Substitutions in a minibinder against a Listeria grayi PadR regulator

The target is a PadR family transcriptional regulator from Listeria grayi, or possibly one domain of it.

Target sequence: MAIVSQFKKGTLELCCLHLIHEKDCYGYELAQQVSTYIKVGEGVIYPILRRLVSDGWCTTYLQDSSEGPSRKYYQITAAGEQHLQVLTKEWQQFTQQMEELLTGGKSE

The starting binder has 87 residues: DDIREDIEDYFEASLAAAREEGLSDELREDLWNFFEALLDYIDEHGYLTEDDFYDIFERYLGDDYSDEEYRDFLDDLERRIERILSQ

Here is the predicted structure of the unmutated complex.
Amino acid sequence: MAIVSQFKKGTLELCCLHLIHEKDCYGYELAQQVSTYIKVGEGVIYPILRRLVSDGWCTTYLQDSSEGPSRKYYQITAAGEQHLQVLTKEWQQFTQQMEELLTGGKSE
Amino acid sequence: DDIREDIEDYFEASLAAAREEGLSDELREDLWNFFEALLDYIDEHGYLTEDDFYDIFERYLGDDYSDEEYRDFLDDLERRIERILSQ
């Protein structure tokens, strides 16, 4: 968890928005999917989802279930897709810069 | 605001506790949906009464968790939220 605690907000936002772009997801499903890649507590994801909606990157809808209560699904917006592209490029640039620093500028 | 913040903090603590006690994925999903609905209600109305809490609790957690394994956990959750609402 140490790496996640240092990069928490920006990295988890990118993870969530990426997964929602692939398909509409409900909150617990997202928390479970992120945890297969990054070891975070399930409840850590909720504030990130709330921010994605308040910032306009996602909308939500309720979907009724024949087997239980409704689930709240998160759906990416057009603005969210553009934001995802920016975050992805920034992450790619950041990881390239870090790789260069950590290897002393040596290719390979 | 204080009530919402306290419930949101307890949301994270409650899921962590359920996981540590080895309670099922089904319970943890229902807890997520329950807390999400509870917080949405507060955001929409600006308040949460005990009657509203019990209606939401019954809807998400009322039927499938009567077994002794879950009873103590859910009793503690109910009492904790009642305490938050009465403060």

The site on the target is mostly helical, including Y28, E42, G43, V44, Y46 and R50, with a loop at P69 and S70 and the strand residues R71, K72 and Y74 alongside. The binder meets it mainly through helices 1 and 2. Whether a substitution strengthens binding, weakens it or leaves it alone is computed rather than measured, as are all the structures. Each step is compared with the parent, meaning the best design so far, and all substitutions are in the binder.

Step 1, R4L/E29N, is predicted to be harmless but brings no clear gain, so the parent stays. In helix 1, R4 hydrogen bonds to target Y46 while lying near the like-charged target R50. Leucine makes no lasting contact, and binder E8 now pairs with R50. In helix 2, N29 keeps target Y28 but loses the glutamate's contact with Y26 and salt bridge to R71. Gains and losses may cancel.

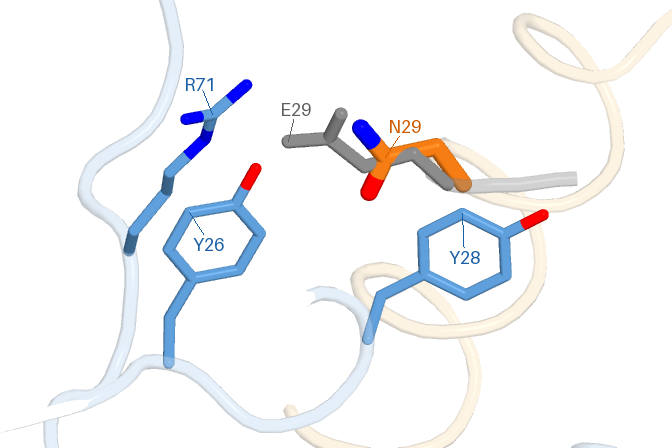
E29N beside target Y26, Y28 and R71, with the old side chain gray, the new one orange and target residues blue. Each close-up shows one of several predicted models, with close polar atoms joined by dashes; some don't hold up in repeat predictions, and the text doesn't count them.

Step 2, D25Y/E29V, leaves predicted binding essentially unchanged and is not kept. Tyrosine removes a negative charge near target E42, hydrogen bonds to target Y26 and rests against Y28 and Q32. V29 still touches target Y26 and Y28 but cannot pair with R71. Binder R4 also loses its hydrogen bond and binder R28 its salt bridge, perhaps offsetting the added packing.

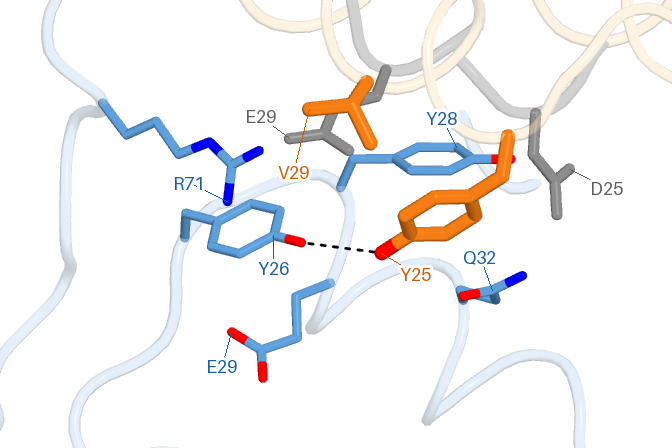
D25Y/E29V with target Y26, Y28, Q32 and R71.

Step 3, R19Q/E29A/W32F, is predicted to be helpful. In helix 2, F32 retains the tryptophan's contacts with target G27, Y28 and Y46 while giving up A31, I45 and L49. A29 touches only target Y28, and Q19 grazes target E42 where the arginine had no stable partner. Binder N33 gains a hydrogen bond to the backbone of target S70, and binder E12 and E36 reach target V44 and Y46, respectively. Smaller side chains may let the helices settle better, though no single substitution can take the credit. All three are carried forward.

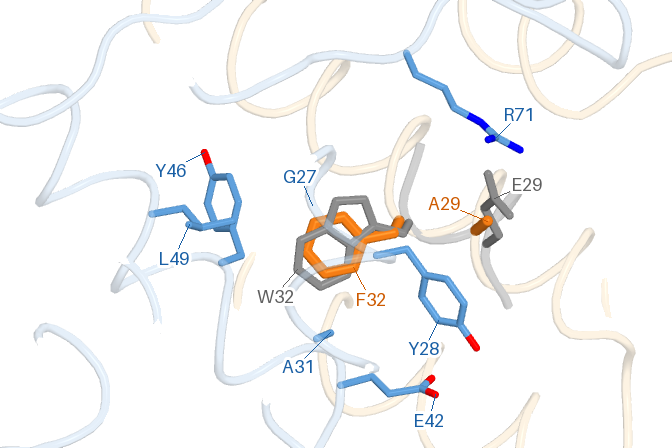
W32F/E29A among target G27, Y28, A31, Y46, L49 and R71.

With F11L/F32S in step 4, predicted binding is greatly reduced. In the parent, F11 lies against target G43 and Y46, so both phenylalanines touch the same tyrosine. The variant cannot be placed reliably, leaving its contacts unknown. Removing both rings plausibly strips away much of the interface's nonpolar center.

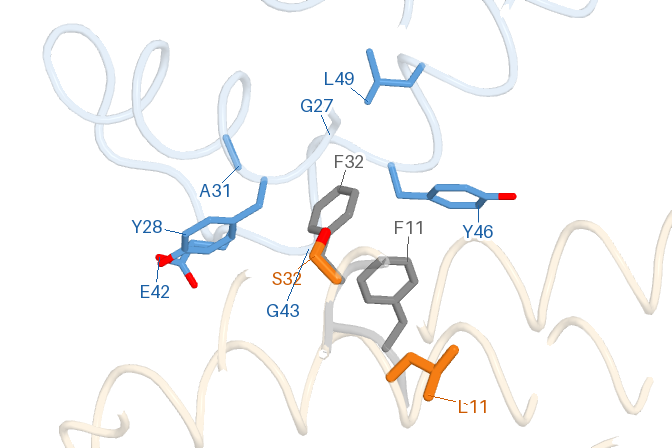
F32S/F11L overlaid on the parent's pose, with target G27, Y28, G43 and Y46.

Step 5, E8R/F32Y, is predicted to be very harmful, and it too yields no trustworthy bound arrangement. E8 normally leans on target Y46, and arginine would add positive charge in the neighborhood of binder R4 and target R50. Tyrosine at 32 adds a hydroxyl that may lack room or a partner. Either could be responsible.

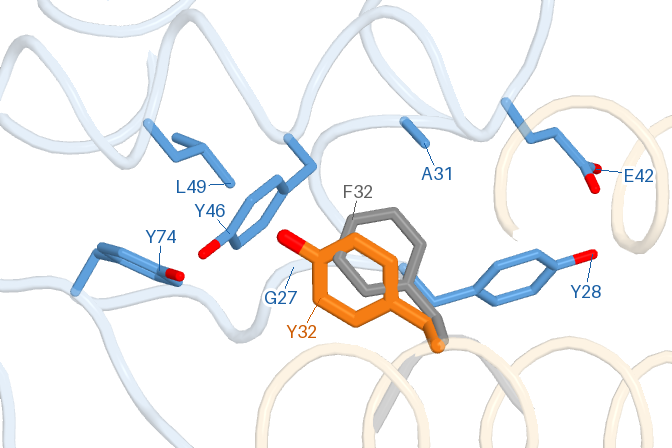
F32Y superimposed on the parent's pose, near target Y28, A31, Y46, L49 and Y74.

Step 6 makes N33W/L39S/D43H, and predicted binding is sharply reduced. These helix 2 positions supply the parent's hydrogen bond to target S70, packing against target Y46 and a salt bridge to target R50, respectively. The variant's placement is uncertain, but a bulky ring, a small polar group and a lost negative charge could disturb all three.

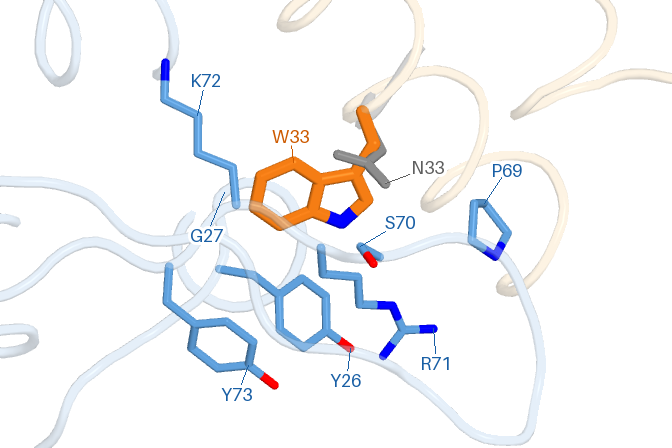
N33W laid onto the parent's pose, beside target P69, S70, R71 and K72.

In step 7, F11Y/L39I is predicted to be strongly harmful. Y11 keeps target Y46 but loses G43, while I39 keeps Y46 and adds target R50. Binder R4 loses its hydrogen bond and its packing on R50, and binder E8 leaves Y46 to pair with R50. Both substitutions look conservative, which suggests that the packing around target Y46 is sensitive to an extra hydroxyl, altered branching or both.

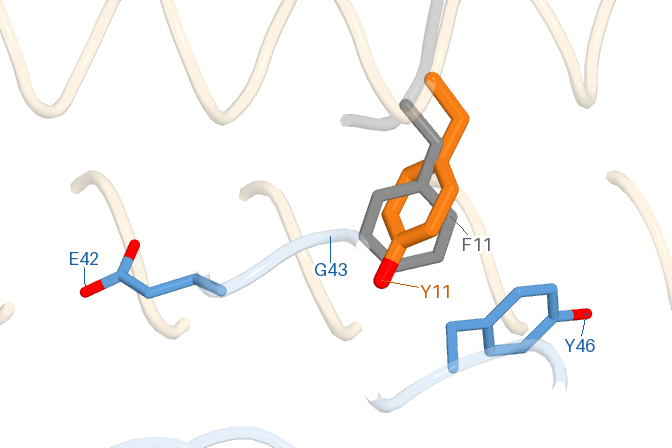
F11Y with target E42, G43 and Y46.

Step 8, D25I/N33L/Y60T, leaves predicted binding much reduced. The parent's D25 hydrogen bonds to target Y28 and Q32, which isoleucine only brushes. L33 trades the bond to target S70 for contact with P69, while T60 in helix 3 hardly reaches the proline that Y60 rested against. Losing several hydrogen bonds is a likely cost, although the missing ring may matter too.

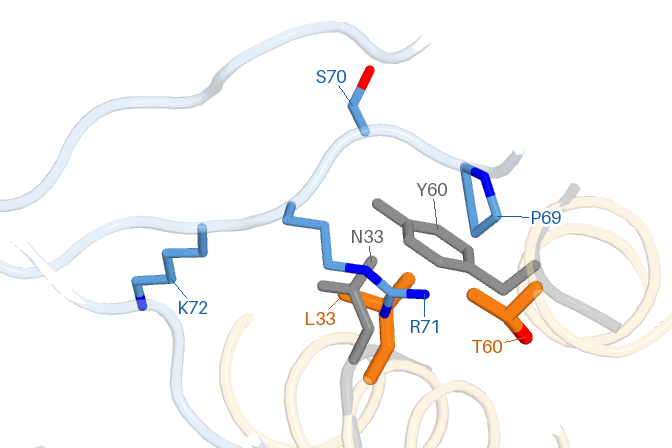
N33L/Y60T next to target P69, S70, R71 and K72.

Step 9, R4E/F11M, is predicted to be harmful. E4 turns the like-charge encounter with target R50 into a salt bridge, but gives up the hydrogen bond to target Y46. M11 holds Y46 and loses target G43. Farther away, the bonds from binder D25 to target Y28 and from binder N33 to target S70 disappear. Better charge matching apparently cannot cover these losses.

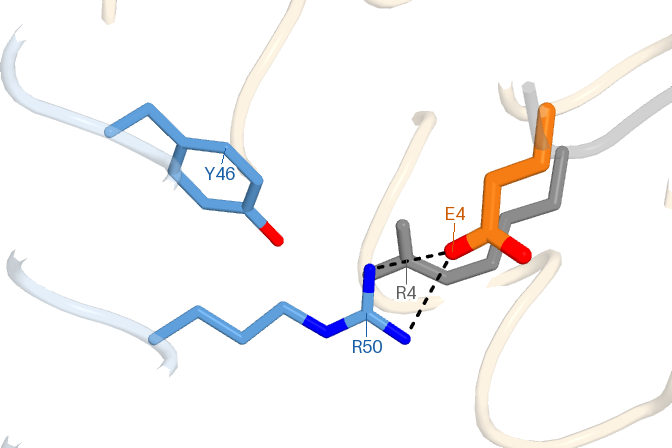
R4E with target Y46 and R50.

With E12I/D30N in step 10, predicted binding is improved. I12 in helix 1 touches target G43 and V44, just as the glutamate did, but a hydrocarbon side chain probably suits that uncharged patch better than a carboxylate, which is costly to shield from water. In helix 2, D30 only grazed target R71, and N30 has no persistent contact. Position 12 offers the easier explanation, but the two are not tested separately. Both enter the new parent.

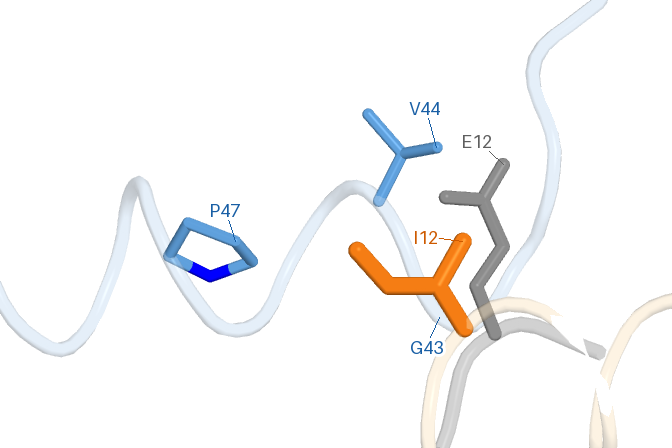
E12I beside target G43, V44 and P47.

Step 11, E58N/R83E, is predicted to be harmless. These positions, in helices 3 and 4, make no sustained contact with the target before or after, consistent with their having little effect. The parent is retained.

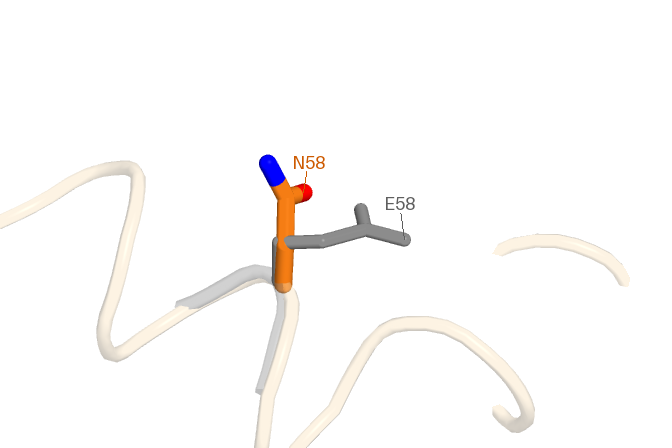
E58N, with no target residue near enough to draw.

Step 12 introduces L15T/G22F, and predicted binding is reduced. In helix 1, T15 preserves the leucine's contact with target G43 and adds a hydrogen bond to its backbone. Loop position 22 stays off the interface. Meanwhile binder N33 loses both its bond to target S70 and its packing on R71, which may outweigh the new bond.

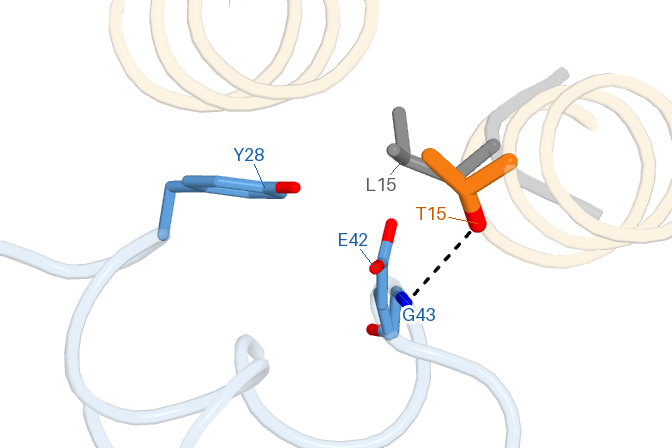
L15T with target Y28, E42 and G43.

In step 13, R4A/A29V is predicted to be harmful. A4 abandons target Y46 and R50, and V29 touches target Y28 as alanine did. Binder E8 picks up R50, but binder N33 again lets go of target S70 and R71. Replacing R4 and placing valine at 29 were each tolerated in steps 1 and 2, so the cost may depend on the closer fit this parent seems to have.

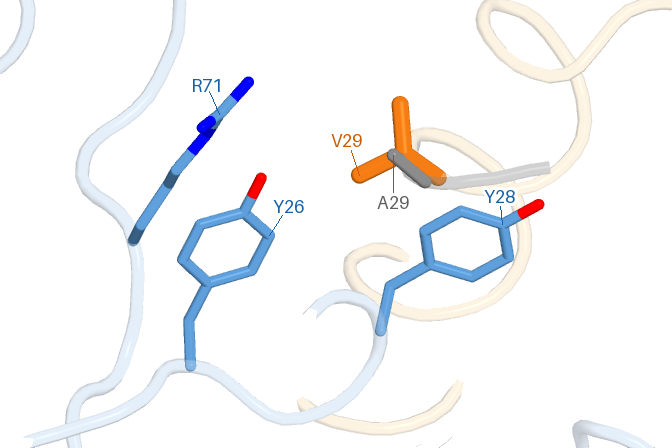
A29V near target Y26, Y28 and R71.

For D25N/L39E in step 14, predicted binding is reduced. N25 keeps the hydrogen bond to target Y28 but not the one to Q32. E39 still touches target Y46 and forms a salt bridge with R50, while binder R4 loses its bond to Y46. A charged group may be a poor replacement for leucine against that ring, even with a partner nearby.

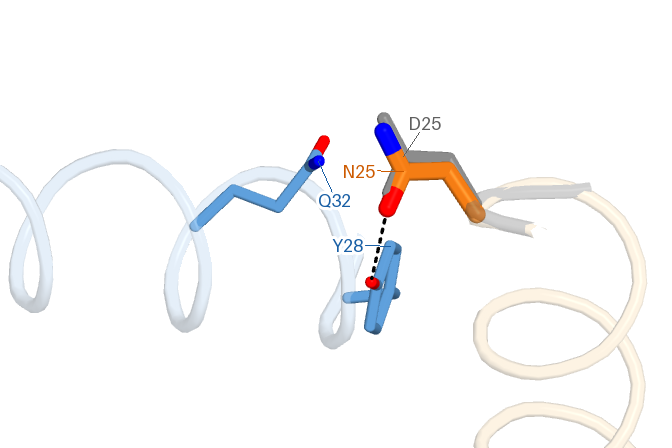
D25N with target Y28 and Q32.

Step 15, F11Y/F32R, is predicted to be severely harmful. No dependable pose emerges to compare with the parent's packing on target G27, Y28, G43 and Y46. Burying an arginine there is probably expensive, and F11Y was also part of the large loss in step 7.

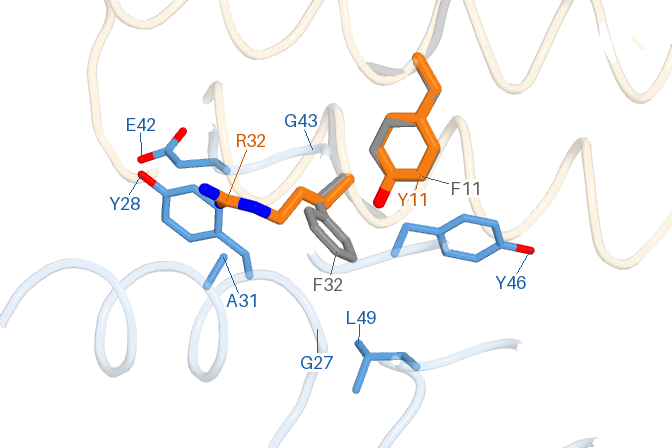
F32R/F11Y overlaid on the parent's pose, with target G27, Y28, G43 and Y46.

Step 16, L15T/A37E/E50V, leaves predicted binding reduced. Positions 37 and 50, in helices 2 and 3, have no stable target contact in either form. As in step 12, T15 bonds to the backbone of target G43 while binder N33 loses target S70 and R71. The repetition points toward L15T without isolating it, and the contacts do not show how the effect would reach helix 2.

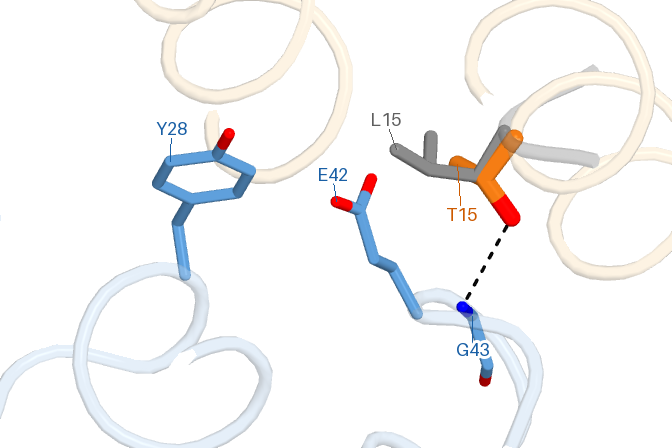
L15T alongside target Y28, E42 and G43.

The best design overall comes from step 10. It carries E12I/R19Q/E29A/D30N/W32F, its interface is confidently modelled, and its predicted binding is greatly improved over the start.

Final sequence: DDIREDIEDYFIASLAAAQEEGLSDELRANLFNFFEALLDYIDEHGYLTEDDFYDIFERYLGDDYSDEEYRDFLDDLERRIERILSQ

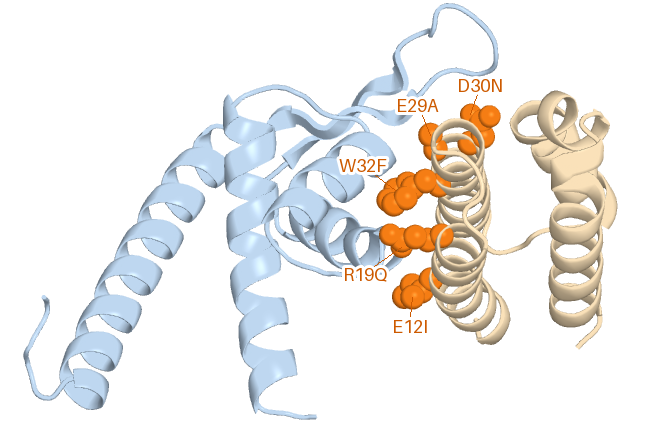
The whole final complex, with the target pale blue, the binder pale orange and side chains that differ from the start as orange spheres.

The predictions favor a binder that surrounds target Y46 and covers the G43 and V44 patch with well-fitted nonpolar side chains: phenylalanine at 11 and 32, isoleucine at 12, and leucine at 15 and 39. Against target Y28, they favor a small alanine at 29 in combination with F32. Because substitutions always come in groups here, each individual preference is an inference.

Around that center, the favored design keeps specific polar partners. Binder D25 bonds to target Y28 and Q32, N33 to the target S70 backbone, and E36 to target Y74. Binder R28, D40 and D43 pair with target E42, K72 and R50, respectively. Binder Y60 rests on target P69, and R4 bonds to target Y46, though the evidence for needing R4 is mixed.

The predictions argue against adding a hydroxyl or charge to the central side chains, removing their rings, or disturbing N33, whose hydrogen bond is missing in several variants with reduced predicted binding. A new salt bridge to target R50 or hydrogen bond to target G43 is not expected to help when it comes at the expense of the existing fit.